User: The target is a YCII-related domain-containing protein: MDLESFELVLLRRPADAPDYPDEELERIQSEHLAYHDRLRKSGEVATNGPVVGQPDPSLRGLTFYRTGSVERSRQLAEADPAVLAGRLAVDIMTWYCPPGTMSLPGTAVTLP

The starting nanobody, numbered sequentially along its chain, is: QVQLVESGGGLAQAGGSLRLSCAASGRLFSDWVVAWFRQPPGKEREFVAAGRWSSDSTYYADSVKGRFTISRDNAKNTVYLQMNSLKPEDTAVYYCAAGDLLYRYIAAMYDYWGQGTQVTVSS

In silico complex, binder last:
Amino acid sequence: MDLESFELVLLRRPADAPDYPDEELERIQSEHLAYHDRLRKSGEVATNGPVVGQPDPSLRGLTFYRTGSVERSRQLAEADPAVLAGRLAVDIMTWYCPPGTMSLPGTAVTLP
Amino acid sequence: QVQLVESGGGLAQAGGSLRLSCAASGRLFSDWVVAWFRQPPGKEREFVAAGRWSSDSTYYADSVKGRFTISRDNAKNTVYLQMNSLKPEDTAVYYCAAGDLLYRYIAAMYDYWGQGTQVTVSS
């Protein structure tokens, strides 16, 4: 079976996230968005965005990495200003899809 | 997980007052808001007011500033909208919603919604 893989990051609100003032939350969000914009422009992130309607409201967003390395993608995800500020935490996994599903290619994979 | 129930709607005269209540059940994050939106007849839902759950921070649409006041009673898990100096233009279904402070003006980004309560202001 021919597939592509991506490193999928789930961004979650940790239970112990600091309670920042409104203007500081807005500043951290601005830096977080700028960081993801840079990673999309570099091609390391294929796409990202927030979620609503999920059963667990601590899940805040998804980021699809295409570095070809879970270790590299984790390092990039953990350098996110929102993660460094304690507002978000990273869960990372490998996501498989049919070739050509995403506008930027993942890592080609052949499964038995 | 979170349920929101509005009450207090009804008929008012222009210049009159009403107080809406939004009773919340379940847990809200400290960096969320409880907000009021309204949908006038034949129009899209619009932002009215929001208050942060963990603080006294409040936000108002320009059309209601100075006339409407949002407040909360943490012991009752209830948010109030005091509507004074009512105008016929305030006629709408009013909805309570809960969601992330950072998206407070955007209805589509709210996680939880109440059923709505009708407010009618006659001249």
């Amino acid at each position: 079976m021919d597939l592509e893989s991506f490193e999928l990051v789930l961004l979650r609100r940790p239970a112990d996230a600091p309670d920042y003032p409104d203007e500081e939350l807005e500043r951290i969000q601005s830096e977080h968005l700028a960081y993801h914009d840079r990673l999309r422009k570099s091609g390391e992130v294929a796409t990202n965005g927030p979620v609503v309607g999920q059963p667990d409201p601590s899940l805040r967003g998804l980021t699809f990495y295409r570095t070809g390395s879970v270790e590299r993608s984790r390092q990039l995800a953990e350098a996110d200003p929102a993660v460094l500020a304690g507002r978000l935490a990273v869960d990372i996994m490998t996501w498989y899809c049919p070739p050509g599903t995403m506008s930027l290619p993942g890592t080609a994979v052949t499964l038995p | 997980q979170v349920q929101l129930v509005e009450s207090g709607g009804g008929l008012a005269q222009a210049g009159g007052s009403l107080r809406l209540s939004c009773a919340a059940s379940g847990r809200l994050f400290s960096d969320w808001v409880v907000a009021w939106f309204r949908q006038p007849p034949g129009k899209e839902r619009e932002f009215v007011a929001a208050g942060r759950w963990s603080s006294d921070s409040t936000y108002y649409a320009d059309s209601v500033k100075g006339r409407f006041t949002i407040s909360r009673d943490n012991a009752k898990n209830t948010v109030y909208l005091q509507m004074n100096s009512l105008k016929p233009e305030d006629t709408a279904v009013y909805y309570c919603a809960a969601g992330d402070l950072l998206y407070r003006y955007i209805a589509a980004m709210y996680d939880y919604w109440g059923q709505g309560t009708q407010v009618t202001v006659s001249s």

Expert: All structures and binding effects here are computed predictions, so experiments might show something different.

User: What does D31Q+L102S do to the nanobody?

Expert: It is predicted to destabilize the complex greatly. In the starting design, D31 forms salt bridges with target R13 and R87, while L102 rests against target L25, E26 and Q29. Glutamine removes the charge and serine most of the nonpolar surface. Either could matter, but the mutant cannot be placed reliably on the target.

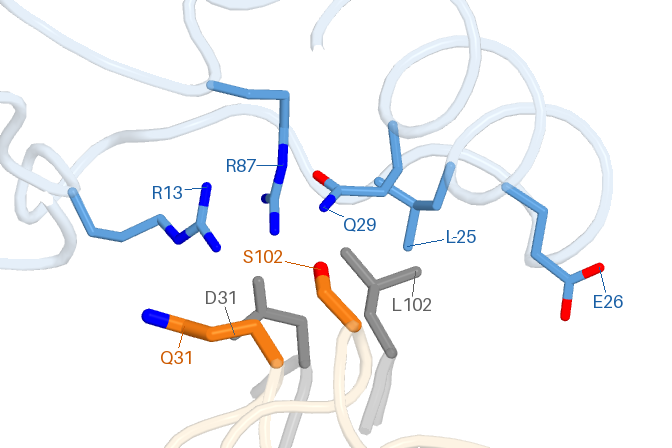
D31Q+L102S near target R13, L25, E26, Q29 and R87, with old side chains gray, new ones orange and target residues blue. Only one of the repeated predictions is pictured each time, with dashes for its possible hydrogen bonds; some don't hold up in repeat predictions, and the text doesn't count them.

User: What about D31S+S57A?

Expert: Strong destabilization is predicted, with an uncertain binding geometry. S31 lacks the charge that pairs with the target arginines, and A57 lacks the hydroxyl that hydrogen-bonds to target D22. Their effects cannot be separated.

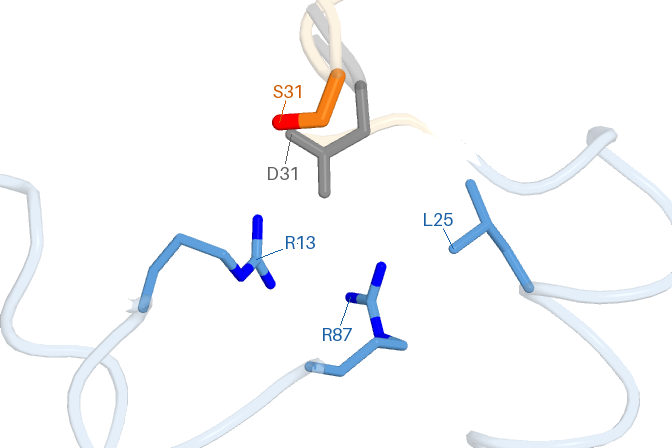
D31S, overlaid on the earlier design's pose, with target R13, L25 and R87.

User: How does R52Y fare?

Expert: This substitution alone is predicted to destabilize the complex severely. Binder R52 forms salt bridges with target D19 and D22 and hydrogen-bonds to the backbone of target Y20. The mutant has no dependable pose, but a neutral, rigid ring probably suits this acidic patch poorly.

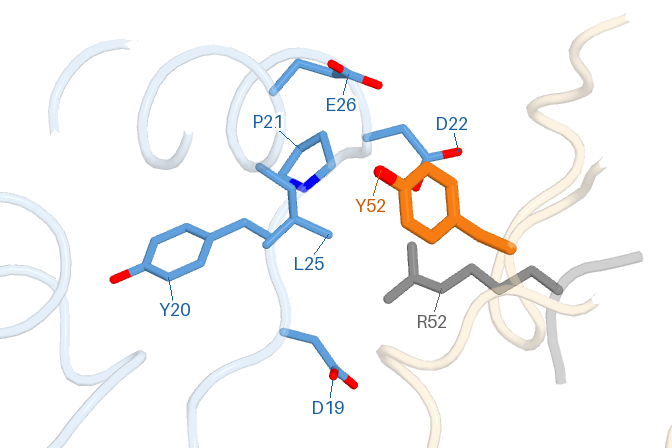
R52Y beside target D19, Y20 and D22.

User: And D31Y+L102R?

Expert: The pair is predicted to be highly destabilizing, and its contacts are unresolved. Tyrosine gives up the charge facing target R13 and R87. Arginine might in principle pair with target E26, but it also replaces a compact nonpolar side chain beside target L25.

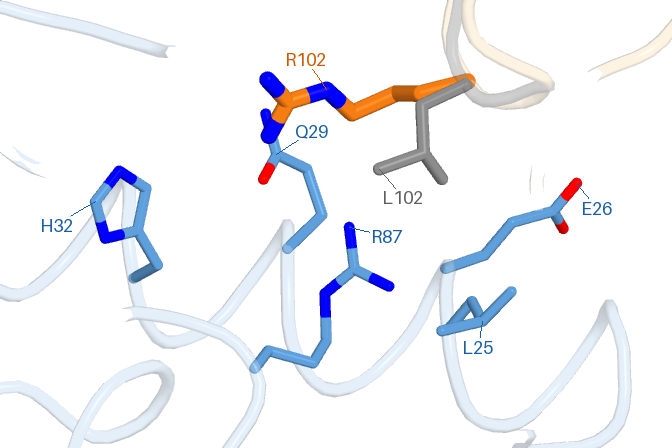
L102R, overlaid on the earlier design's pose, with target L25, E26 and Q29.

User: What happens with W32Y+S55G?

Expert: This mutant is predicted to stabilize the complex and becomes the running best. W32 lies against target P57, whereas Y32 hydrogen-bonds to target R60. Binder Y103 also gains a hydrogen bond to target Q29. The new polar contacts may explain the gain, though S55G could contribute indirectly, even with no persistent target contact before or after.

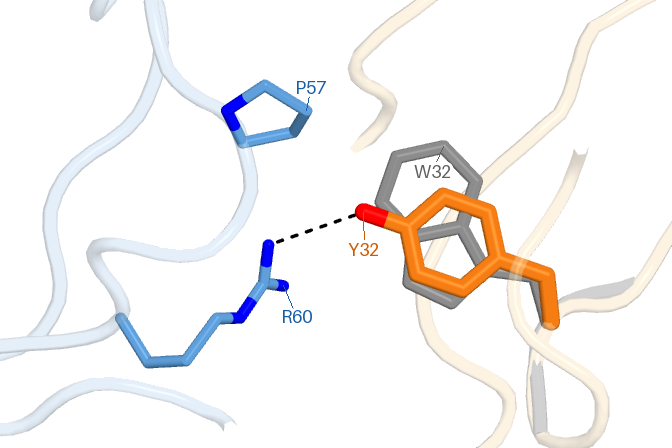
W32Y with target P57 and R60.

User: On that background, what does R52S+L102D do?

Expert: It is predicted to destabilize the complex sharply, leaving no trustworthy pose. Serine cannot reproduce the salt bridges to target D19 and D22, and aspartate swaps leucine's packing for a charge that target E26 may repel.

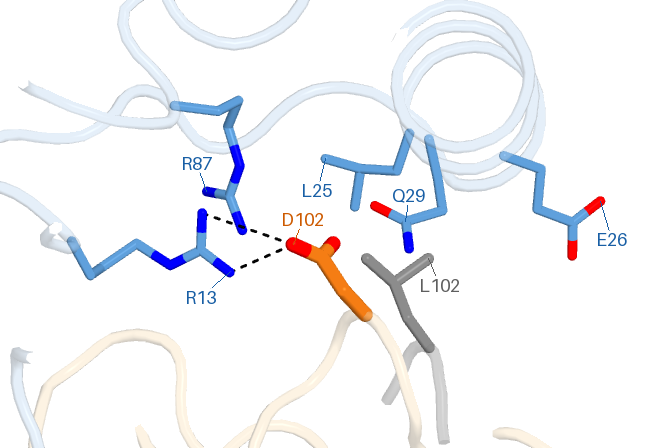
L102D with target L25, E26 and Q29.

User: What about L101N+L102R?

Expert: The prediction is a large destabilization. Binder L101 normally sits against target D22, and L102 against L25, E26 and Q29 on the same helical stretch. Making both polar plausibly spoils this fit, although the new arrangement is uncertain.

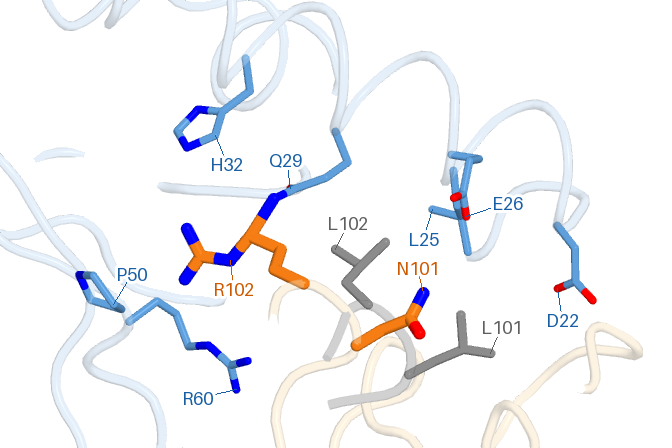
L101N+L102R with target D22, L25, E26 and Q29.

User: Does D56G change anything?

Expert: Predicted stability is essentially unchanged, so the running best keeps D56. Neither aspartate nor glycine makes a lasting target contact here, which probably explains the tolerance.

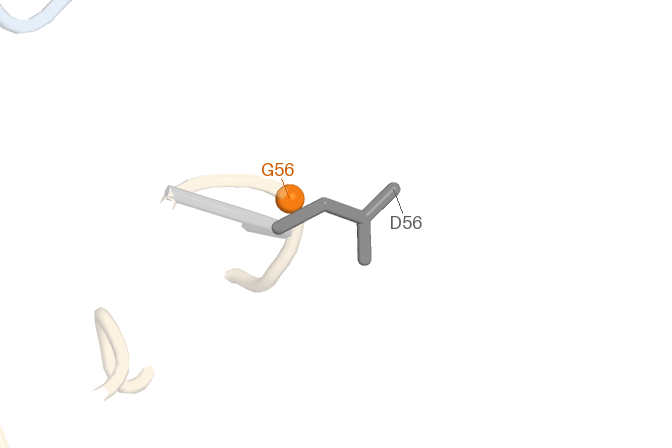
D56G, with no target residue close enough to draw.

User: What does L102M do?

Expert: It is predicted to destabilize the complex. Methionine still meets target L25, E26 and Q29, and binder D31 gains packing against target R87, but binder Y103 loses its hydrogen bond to target Q29. Leucine's branched shape may hold the neighboring residue in a better position.

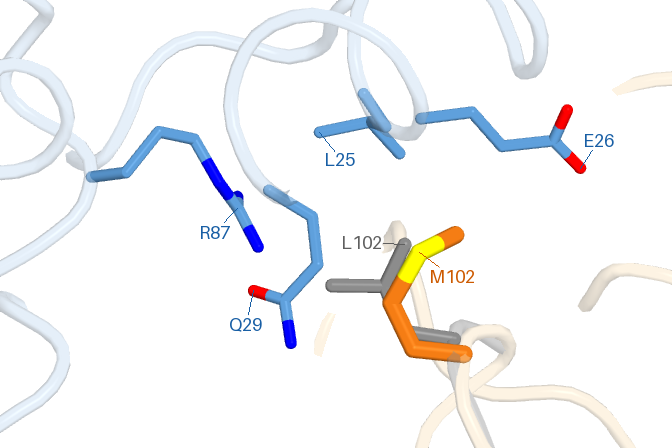
L102M with target L25, E26, Q29 and R87.

User: And A108S?

Expert: Destabilization is predicted here too. Both alanine and serine only graze target V52, so the contacts do not explain the result.

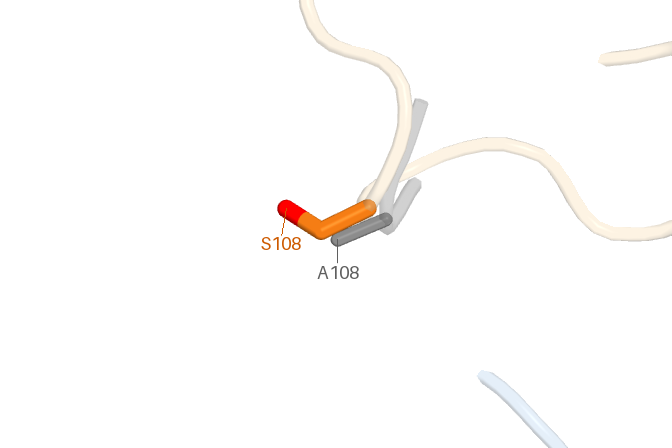
A108S, with no target residue near enough to be shown.

User: How does Y59S compare with the running best?

Expert: It is predicted to destabilize the complex greatly. Y59 hydrogen-bonds to target D22, while serine, presumably too short, makes no consistent contact. The hydrogen bonds from binder S30 to target D19 and binder Y32 to target R60 also disappear. New salt bridges from binder D31 to target R60 and binder D100 to target R13 apparently do not compensate.

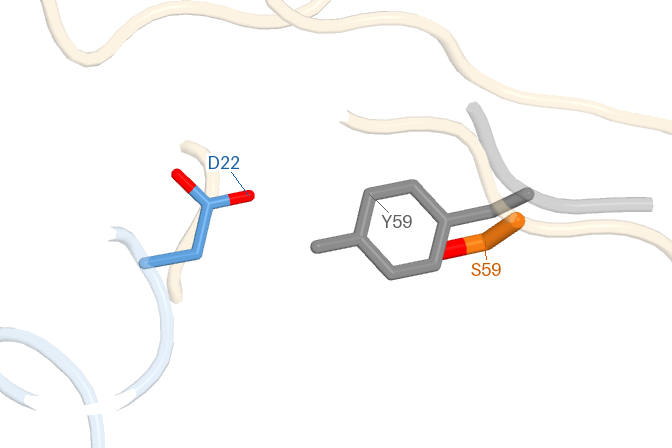
Y59S with target D22.

User: What is the effect of L101E?

Expert: The complex is predicted to be strongly destabilized, with no clear docking arrangement. Leucine lies against target D22, so glutamate would probably bring like charges together while sacrificing nonpolar packing.

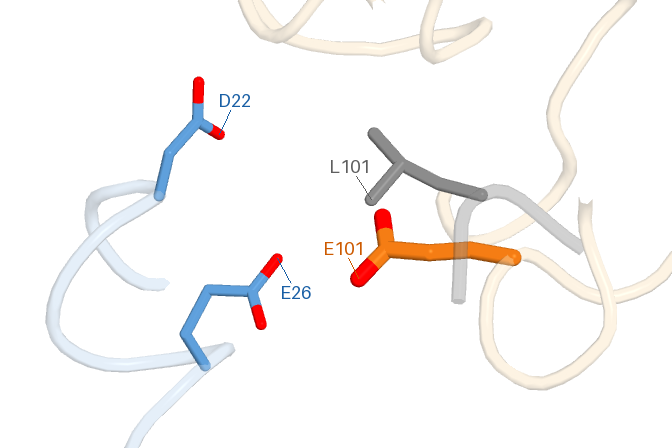
L101E with target D22 and E26.

User: What about R52Q+D111T?

Expert: Together they are predicted to destabilize the complex severely. Q52 hydrogen-bonds to target D22 but loses arginine's salt bridges and its bond to target Y20. T111 settles against target P57, whereas D111 only brushes target Q54 and R60. Binder D31 gains contacts with target R13 and R60, but binder Y32, L102 and Y103 lose theirs with target R60, E26 and Q29, respectively. Losing arginine is a plausible cause, though neither substitution is isolated.

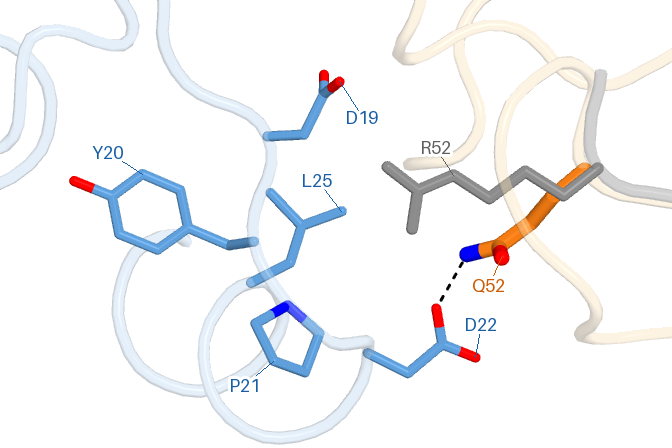
R52Q with target D19, Y20 and D22.

User: And D31W+R52F?

Expert: A major destabilization is predicted, and the mutant's placement is unreliable. Neutral aromatic rings replace the charges facing target R13 and R87 on one side and D19 and D22 on the other. Their bulk probably cannot stand in for salt bridges.

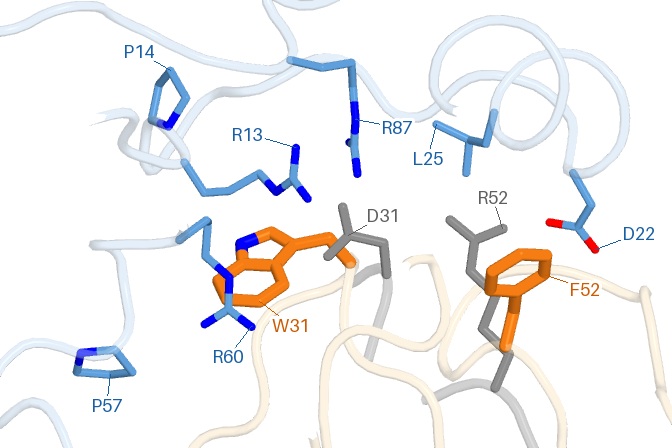
D31W+R52F with target R13, D22 and R87.

User: How does Y32F+R52Q fare?

Expert: This mutant is predicted to be strongly destabilizing, with contacts too uncertain to describe. Phenylalanine lacks the hydroxyl available to bond with target R60, and glutamine lacks the charge that complements target D19 and D22.

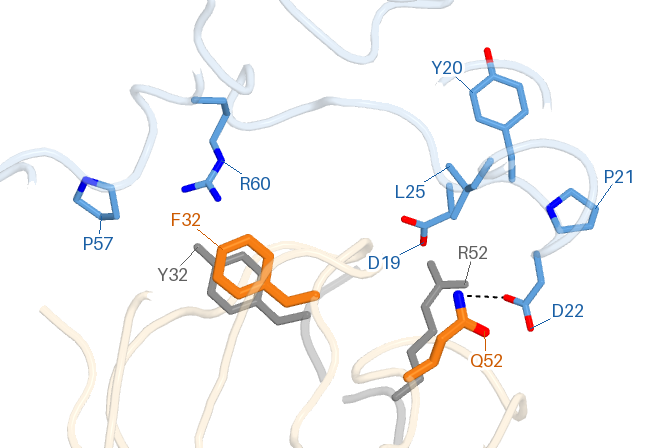
Y32F+R52Q with target D19, D22, P57 and R60.

User: What does D111Q do?

Expert: It is predicted to stabilize the complex and joins W32Y+S55G in the running best. Where aspartate only skims target Q54 and R60, glutamine hydrogen-bonds to the backbone of target G53 and Q54 and rests against P57. Its extra reach and ability to donate hydrogen bonds likely suit this loop. Binder D31 adds packing against target R13 and a salt bridge to R60, and binder D100 adds one to target R87, while binder Y32 loses its bond to target R60.

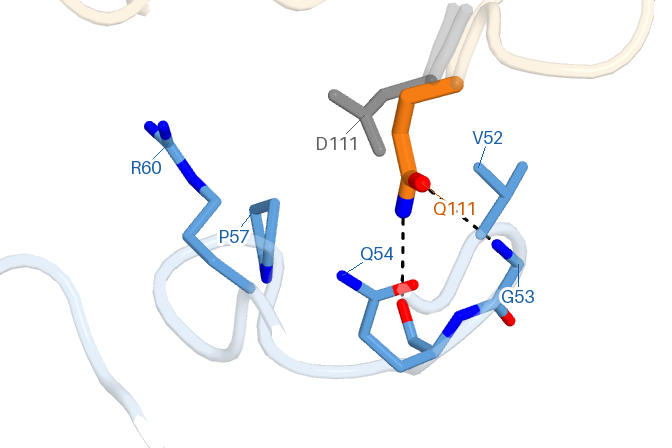
D111Q with target G53, Q54, P57 and R60.

User: What about R52N?

Expert: Asparagine is predicted to destabilize the complex. It touches and hydrogen-bonds to target D22, but arginine's salt bridges and bond to target Y20 are gone, and binder S54 loses its hydrogen bond to target D19. A short, neutral amide seems unable to span this patch.

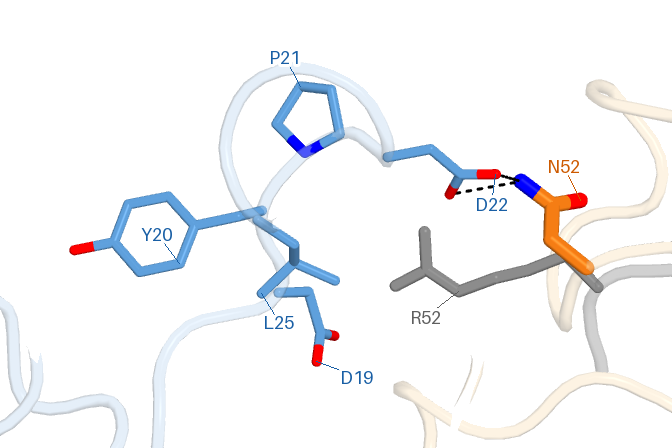
R52N with target D19, Y20 and D22.

User: Which design is best overall?

Expert: W32Y+S55G+D111Q, which is predicted to stabilize the complex greatly relative to the start. Its sequence is: QVQLVESGGGLAQAGGSLRLSCAASGRLFSDYVVAWFRQPPGKEREFVAAGRWSGDSTYYADSVKGRFTISRDNAKNTVYLQMNSLKPEDTAVYYCAAGDLLYRYIAAMYQYWGQGTQVTVSS

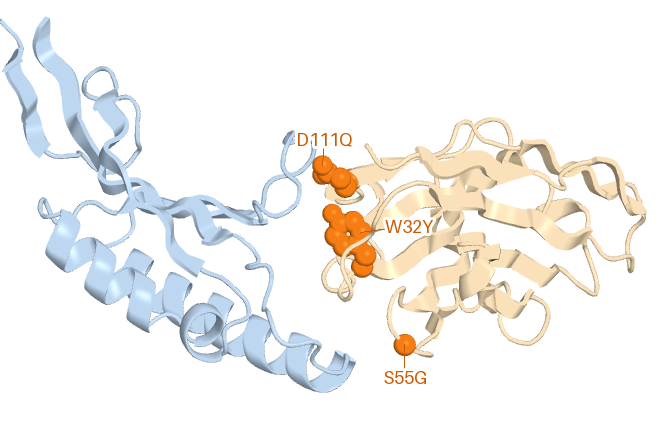
The final complex, with the target pale blue, the binder pale orange and the side chains changed by W32Y+S55G+D111Q as orange spheres.

User: What does this target want from a binder?

Expert: The predictions favor complementary charges around a nonpolar contact. Target D19 and D22 are best served by the long, positive binder R52, supported by hydrogen bonds from S30, S54, S57 and the far-reaching Y59. Target R13, R60 and R87 pair with acidic binder D31 and D100, although no mutant isolates either residue's contribution.

Along the target helix, leucine is favored at binder positions 101 and 102, with binder Y103 bonding to target Q29 and binder R104 pairing with target E26. Binder F29 and M109 add packing around target P57 and P50, respectively. Glutamine is favored at binder position 111, where it reaches the target's loop backbone, and binder Y32 and G55 are supported only as a pair.

The predictions argue against neutral replacements for binder R52, an acid at 101, serine at 59 or 108, and even the conservative methionine at 102.